Tuning an antibody against an Asgard DUF2283 protein

The target is a small DUF2283 domain-containing protein from the Asgard archaea, or possibly one domain of it. The binder is an antibody Fv, with heavy chain (HC) and light chain (LC) residues numbered sequentially along each chain.

Target sequence: MNISYDRVADALYIKFSNENIAESDEISDGIILDYNKDGKIIGIEILNYSKRNIDLNKLIMLHEEEIVAEVAVCR

Starting antibody: VH: EVQLVQSGAEVKKPGESLRISCKGSGYKFTDHLVEWVRQMPGKGLEWMGDINADISDTNYSPSFQGHVTISADKSISTAYLQWSSLKASDTAMYYCARFGSSELPAFDYWGQGTLVTVSS VL: DIVMTQTPLSLPVTPGEPASISCKSSQSLLYSKSGKNYLTWYLQKPGQSPQLLIYWASNRASGVPDRFSGSGSGTDFTLKISRVEAEDVGVYYCQNGLNEPLTFGQGTKLEIK

This is the structural model for those sequences.
């Protein structure tokens, strides 16, 4: 799992795999799931990151499916 | 008041190790990247790299990749720049700076600088 | 790497006169999604740390006098000082803020004739 921040886009990227993105789905405002060709989640994009109250210390202690569940309810 | 306070000047010999520090205060340290900038004597500014202390994510200029290590201890709001083996060509002023935000995408506050002199 | 080229490298100016500094980037600094140009200007006064002057090509930072103005888009940018004062002496740097490495221009030394 790799986490990076894009200072220009104000976007946090959580990357679970280096596979190519086949499809992306915005599951809530500014929360985007990236899928491989088999439909497996391989990354999460969080837009407007600096304006959100996301606890990164909590997220980095979670497994991939727990991270997805946690960010899916973020507003 | 936002401040970045750097460690004091250093006089070293080639081959010695060194770690210099940059302590941020007056703001939430983990909300802002810490930038490192080199200025060789009589020369311009060179971006060395930065760290997001919240996620321990570092980025290096290709010119400095493998030559320095950038790190942070967020529990004491401090970033570090480190050499394992100094060279005479490392003689320079080193600045830390704070990256403002996505709404102020610039180095808005700067440390006072740390002069590193490396000579035999 | 985006190369930042400043002209002139040395700028002697009479107090009260205008000054103009050019900065050209080897690649566009326009971020298409926001329409913002990620070009930053700094001033380093003699014996001091650099200080922020202009961000997003034309936005003055807090506390910066309105005699300083930035303009330009894409690859061509200009910093203007409408009436140079003695306190304006120092080295002016432009910086690429769009893509890492966040390269600086060579600097323009402004000095009083």

The target's site combines strand residues Ile3, Ser4, Tyr5, Asp10 and Leu12, loop residues Arg7, Val8 and Ala9, and helical residues Tyr49, Ser50, Lys51 and Leu56. All structures and effects on binding here are computed estimates, untested by experiment. Each mutant is built on and compared with the current lead, initially the starting antibody.

Problem: Does LC p.Tyr31Arg disrupt the antibody's association with the target?

Solution: No, predicted association is about the same, so the change is not kept. Arginine lies against target Val8 and Ala9 just as this CDR-L1 tyrosine does. Its long carbon stem may stand in for the ring.

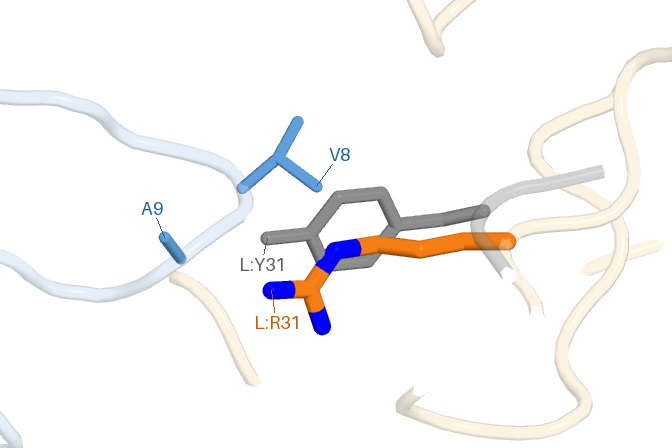
LC p.Tyr31Arg beside target Val8 and Ala9, with the old side chain gray, the new one orange and target residues blue. Only one of the repeated predictions is pictured each time, with dashes for its possible hydrogen bonds; a bond that most other predictions lack is treated as absent in the text.

Problem: Does HC p.Glu103Trp + LC p.Tyr38Ile leave binding unchanged?

Solution: Yes, modeled binding hardly moves, and the current lead stays. In CDR-H3, tryptophan replaces a salt bridge to target Lys51 with packing against it. In CDR-L1, isoleucine loses the tyrosine's contact with target Val8. Either those interactions are dispensable or the changes offset each other.

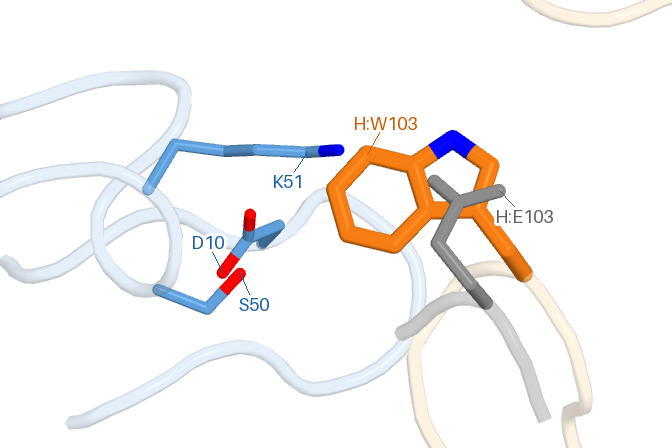
HC p.Glu103Trp with target Asp10, Ser50 and Lys51.

Problem: Is binding preserved in the HC p.Glu35Trp mutant?

Solution: No, predicted binding is reduced, and the mutant is dropped. Glu35 in CDR-H1 forms a salt bridge with target Arg7. With tryptophan there, the antibody cannot be placed reliably on the target, plausibly because a bulky neutral ring removes the charge pairing and crowds the arginine.

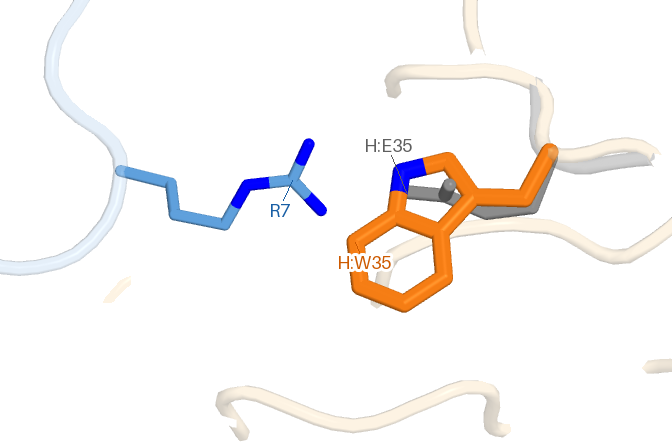
HC p.Glu35Trp near target Arg7, with the mutant laid onto the earlier design's pose.

Problem: Does HC p.Leu33Ile + HC p.Asp54Gln disrupt association?

Solution: No, predicted association is promoted, and this becomes the current lead. In CDR-H2, Asp54 only grazes target Tyr49 and Leu56, whereas the longer glutamine hydrogen-bonds to Tyr49 and rests against Leu56. In CDR-H1, Ile33 stays marginal, brushing target Arg7 but no longer Tyr5. HC Ile55 also gains contact with target Tyr5, and HC Ser102 a hydrogen bond to target Ser50. The glutamine's reach is an appealing explanation, but neither change is tested alone.

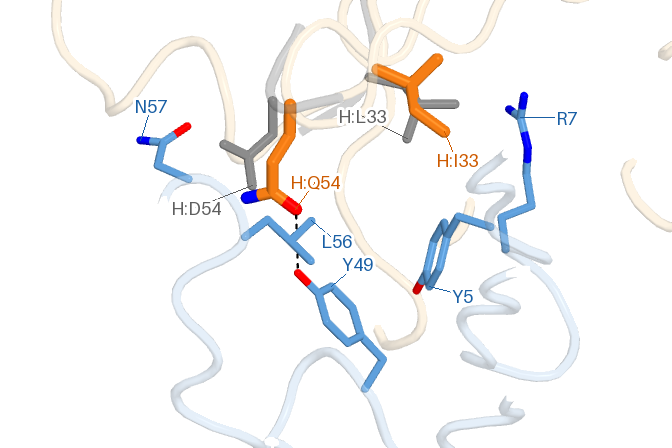
HC p.Leu33Ile + HC p.Asp54Gln with target Tyr5, Arg7, Tyr49, Leu56 and Asn57.

Problem: Does LC p.Leu102Arg leave binding unchanged?

Solution: Yes, binding is predicted to be much the same, and leucine stays. This CDR-L3 leucine only skims target Arg7. Arginine makes fuller contact but brings two positive charges together, and the salt bridge from LC Glu100 to Arg7 disappears. Better packing may cancel poorer electrostatics.

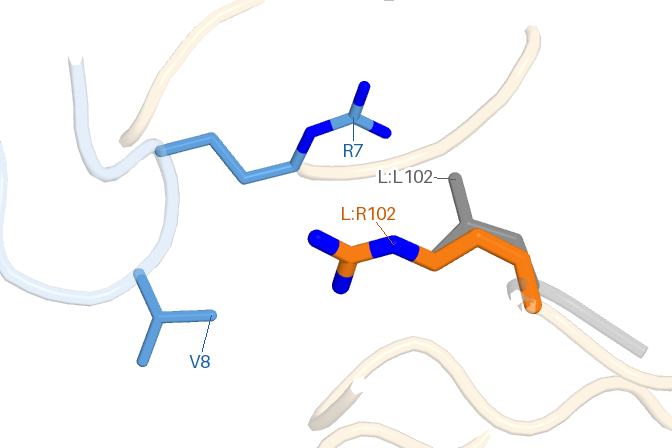
LC p.Leu102Arg with target Arg7 and Val8.

Problem: Is binding preserved in the LC p.Tyr31Leu + LC p.Leu102Glu mutant?

Solution: No, predicted binding is greatly reduced, so both changes are discarded. The pair removes the ring covering target Val8 and Ala9 and adds an acid where leucine skims target Arg7. That acid looks complementary on paper, but no dependable model of the complex emerges, and the loss cannot be assigned to either change.

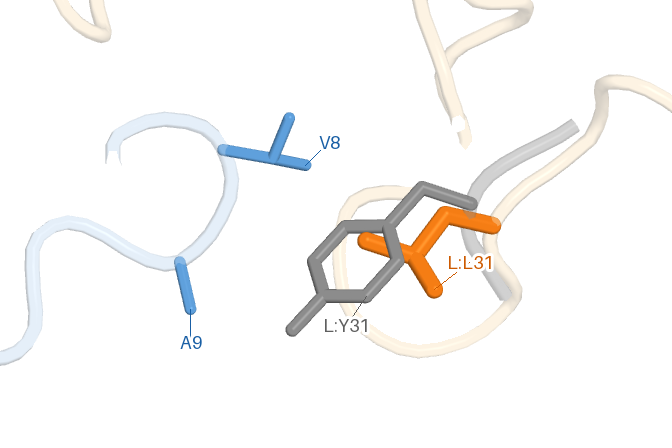
LC p.Tyr31Leu with target Val8 and Ala9.

Problem: Does HC p.Ile33Leu + LC p.Tyr31Asp disrupt association?

Solution: Yes, predicted association is severely disrupted, and the current lead stands. The binding orientation becomes uncertain. Leu33 simply restores the starting residue at a light contact with target Arg7, so suspicion falls on Asp31, a short, charged substitute for a ring lying against nonpolar target Val8 and Ala9. This remains an inference from a paired change.

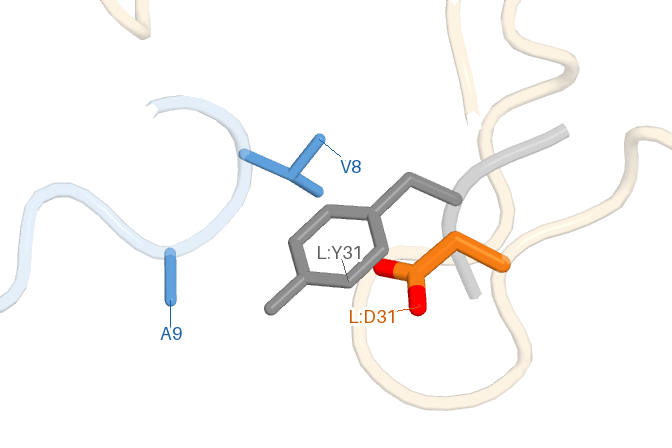
LC p.Tyr31Asp with target Val8 and Ala9.

Problem: Does HC p.Phe99Gln leave binding unchanged?

Solution: No, modeled binding goes down, and phenylalanine stays. Glutamine at this CDR-H3 position still contacts target Arg7, and LC Gly97 gains a backbone hydrogen bond to it. However, HC Glu35 and Asp50 lose their salt bridges to Arg7, and HC Ser102 loses contact with target Asp10. The flat ring probably holds the arginine where the acids can reach it.

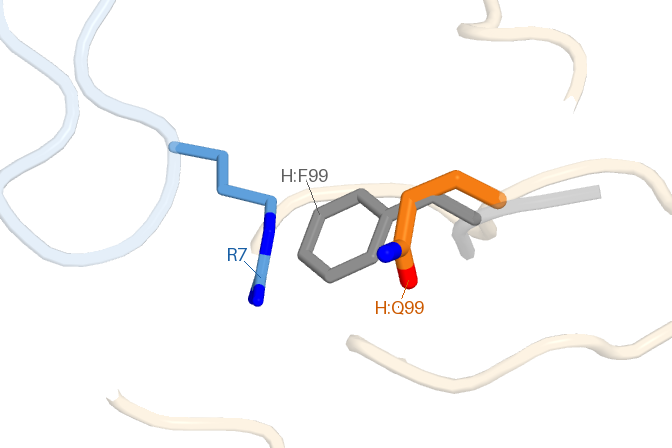
HC p.Phe99Gln with target Arg7.

Problem: Is binding preserved in the HC p.Glu35Ile + HC p.Asp50Glu mutant?

Solution: No, computed binding is reduced, and the pair is set aside. Glutamate at position 50 in CDR-H2 keeps the salt bridge to target Arg7, but Ile35 makes no lasting contact with the target. As with tryptophan at 35, losing that acid is a likely cost, although Glu50 may contribute.

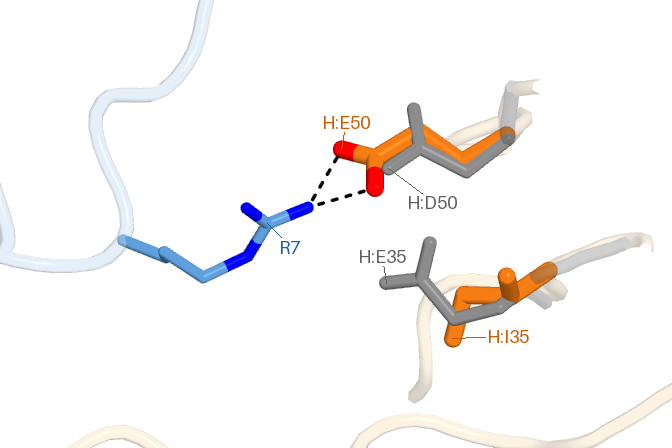
HC p.Glu35Ile + HC p.Asp50Glu with target Arg7.

Problem: Does HC p.Asp50Trp disrupt association?

Solution: Yes, predicted association falls sharply, and the change is rejected. The aspartate's salt bridge to target Arg7 is removed, and the complex can no longer be modeled with confidence. The large double ring may not fit beside the arginine.

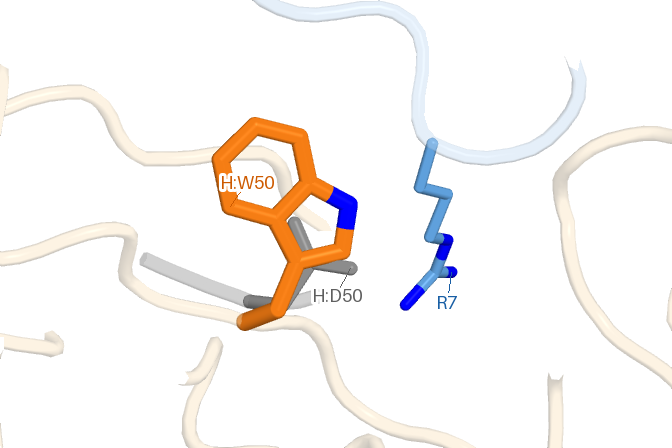
HC p.Asp50Trp with target Arg7.

Problem: Does HC p.Asp50Tyr + HC p.Ser102Tyr leave binding unchanged?

Solution: Yes, predicted binding is about level, so the current lead remains. Tyr50 gives up the salt bridge and only brushes target Arg7. In CDR-H3, Tyr102 keeps the serine's contact with target Asp10 but not its hydrogen bond to Ser50. HC Asp57 gains contact with target Ser4, while HC Gln54 loses its bond to target Tyr49. The acid at 50 is thus replaceable in this pairing, suggesting that tryptophan's problem involves more than lost charge.

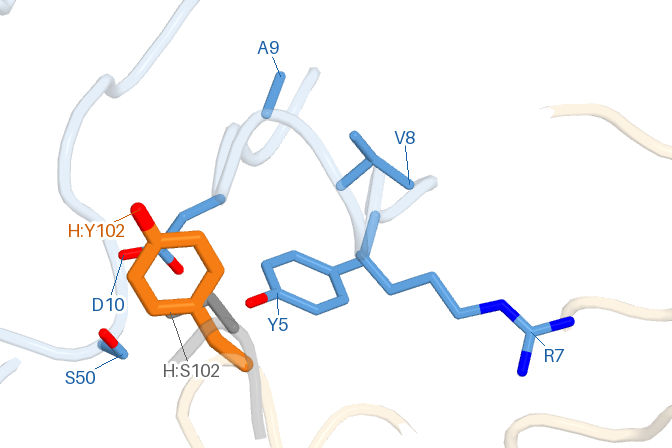
HC p.Ser102Tyr with target Tyr5, Arg7, Val8, Ala9, Asp10 and Ser50.

Problem: Is binding preserved in the HC p.Asp57Lys mutant?

Solution: Yes, it is essentially preserved in the prediction, and the change is not adopted. Asp57 in CDR-H2 sits loosely beside target Ile3, Ser4 and Tyr5, and lysine merely grazes Ile3 and Ser4. Charge alone seems to matter little beside these uncharged residues.

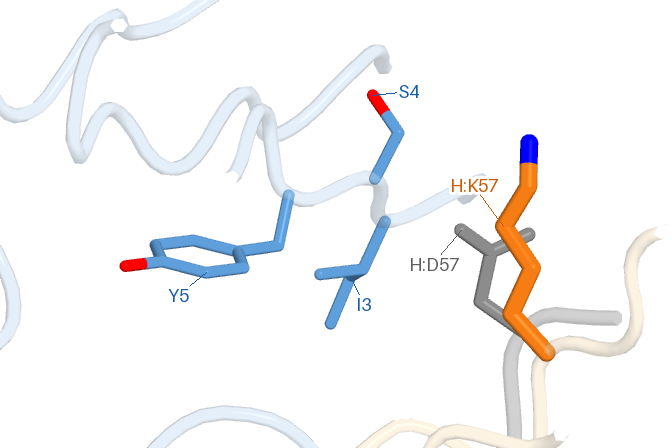
HC p.Asp57Lys with target Ile3, Ser4 and Tyr5.

Problem: Does HC p.Asp57Met + HC p.Ser102Gly disrupt association?

Solution: No, modeled association is largely unaffected, and the current lead holds. Methionine settles against target Ser4, while glycine trades the serine's interactions with target Asp10 and Ser50 for faint contacts. HC Glu103 leans on target Lys51 but also nears the like charge of Asp10, and LC Tyr38 hydrogen-bonds to the backbone of target Val8. Gains and losses appear to balance.

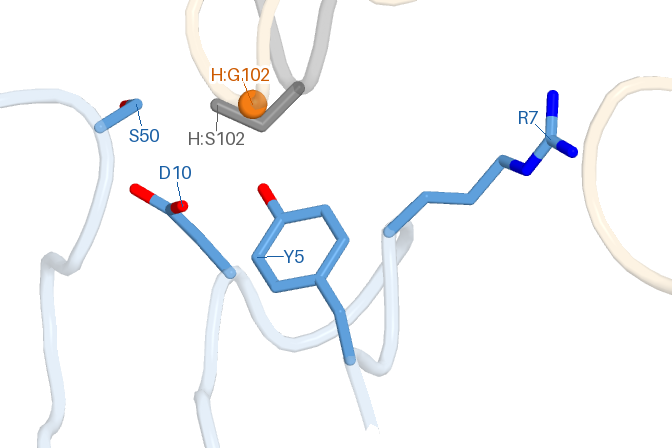
HC p.Ser102Gly with target Tyr5, Arg7, Asp10 and Ser50.

Problem: Does HC p.Ser102Arg + LC p.Leu98Gly leave binding unchanged?

Solution: No, predicted binding goes down steeply, and neither change is kept. Ser102 contacts target Asp10 and Ser50, while Leu98 in CDR-L3 just reaches target Val8. The mutant has no reliable placement to inspect. Arginine might be repelled by target Arg7 or Lys51, or glycine might loosen its loop, but the contacts cannot settle this.

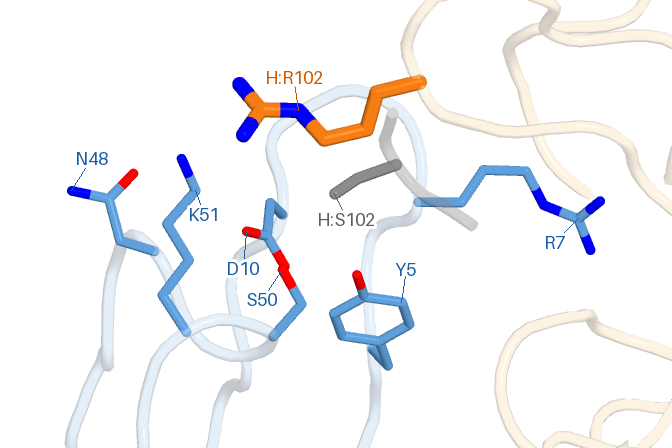
HC p.Ser102Arg with target Tyr5, Arg7, Asp10, Asn48, Ser50 and Lys51.

Problem: Is binding preserved in the LC p.Tyr31Ile + LC p.Gly97Pro mutant?

Solution: No, computed binding is far weaker, and the mutant is dropped. Again the antibody finds no convincing position. Isoleucine may cover target Val8 and Ala9 less well than tyrosine, and proline may distort CDR-L3 where Gly97 skirts Val8. Either could be responsible.

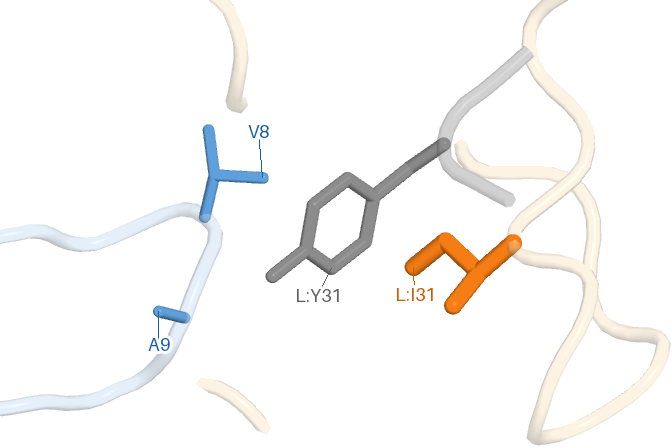
LC p.Tyr31Ile with target Val8 and Ala9.

Problem: Does HC p.Asp57Glu + LC p.Leu102Phe disrupt association?

Solution: No, association is predicted to improve, and both changes enter the current lead. One carbon longer than aspartate, Glu57 rests against target Ser4 and hydrogen-bonds to the backbone of Tyr5, a bond neither lysine nor methionine makes. Phe102 turns a glancing contact with target Arg7 into real packing, without added positive charge, though LC Glu100 loses its salt bridge to Arg7. Both are plausible contributors, and their shares are unknown.

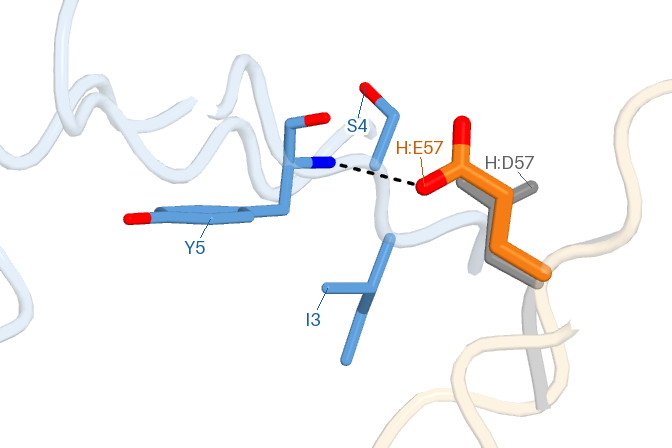
HC p.Asp57Glu with target Ile3, Ser4 and Tyr5.

Problem: Does HC p.Asn52Phe leave binding unchanged?

Solution: No, predicted binding goes up, making this the current lead. Asn52 in CDR-H2 hardly reaches target Tyr5, whereas phenylalanine lies against it. HC Ile33 also closes in on target Arg7, while LC Tyr31 loses contact with target Ala9. A larger nonpolar side chain probably fills space that asparagine leaves open beside the tyrosine.

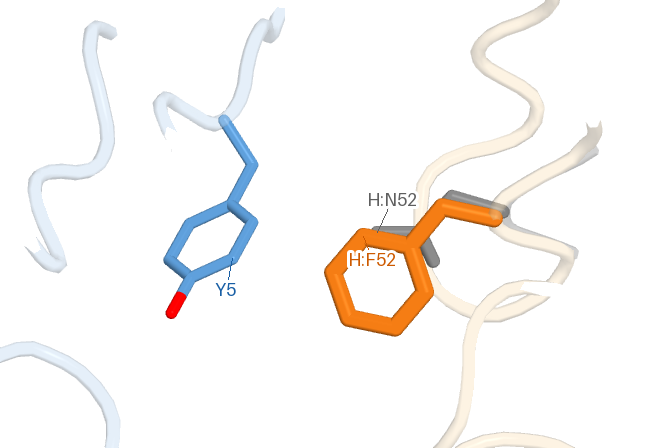
HC p.Asn52Phe with target Tyr5.

Problem: Is binding preserved in the HC p.Ile55Leu mutant?

Solution: No, modeled binding is reduced, and isoleucine stays. Ile55 in CDR-H2 nestles among target Ile3, Ser4, Tyr5 and Leu12. Leucine keeps Tyr5 and Leu12 and gains Leu56, but lets go of Ile3 and Ser4. The two side chains are the same size, so branching near the backbone likely suits this strand better.

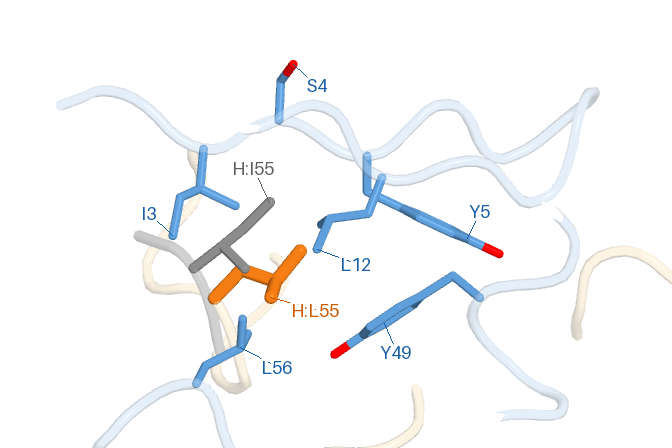
HC p.Ile55Leu with target Ile3, Ser4, Tyr5, Leu12, Tyr49 and Leu56.

The best design overall carries HC p.Leu33Ile + HC p.Asn52Phe + HC p.Asp54Gln + HC p.Asp57Glu + LC p.Leu102Phe. Its predicted binding is far better than the starting antibody's, and its interface is modeled with moderate confidence.

Final antibody: VH: EVQLVQSGAEVKKPGESLRISCKGSGYKFTDHIVEWVRQMPGKGLEWMGDIFAQISETNYSPSFQGHVTISADKSISTAYLQWSSLKASDTAMYYCARFGSSELPAFDYWGQGTLVTVSS VL: DIVMTQTPLSLPVTPGEPASISCKSSQSLLYSKSGKNYLTWYLQKPGQSPQLLIYWASNRASGVPDRFSGSGSGTDFTLKISRVEAEDVGVYYCQNGLNEPFTFGQGTKLEIK

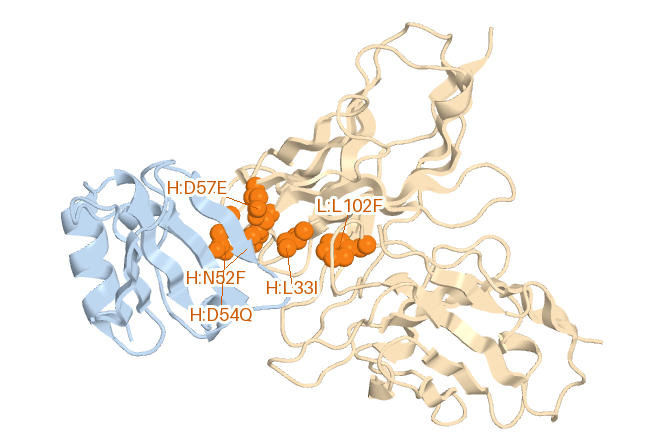
The final complex, with the target pale blue, the antibody pale orange and side chains that differ from the start as orange spheres.

What does this target want from a binder? The predictions favor surrounding target Arg7 with both acids and nonpolar surfaces: HC Glu35 and Asp50 supply salt bridges, while HC Phe99, HC Ile33 and LC Phe102 supply packing. They argue against losing the acid at HC 35 or the ring at HC 99, and against tryptophan at HC 35 or 50.

Along the target strand from Ile3 to Tyr5, they favor an aromatic ring at HC 52, isoleucine over leucine at HC 55, and glutamate reaching the backbone from HC 57. Glutamine at HC 54 suits target Tyr49 and Leu56. The support for Ile33, Gln54, Glu57 and Phe102 comes from paired changes.

Over target Val8, the predictions favor a large side chain at LC 31, tyrosine or arginine, since every pair with a shorter one fares badly. HC Ser102, HC Glu103 and LC Tyr38 complete the interface at target Asp10, Lys51 and Val8, respectively, and appear more tolerant. Glycine at LC 98 paired with arginine at HC 102 is best avoided, as is proline at LC 97 paired with isoleucine at LC 31.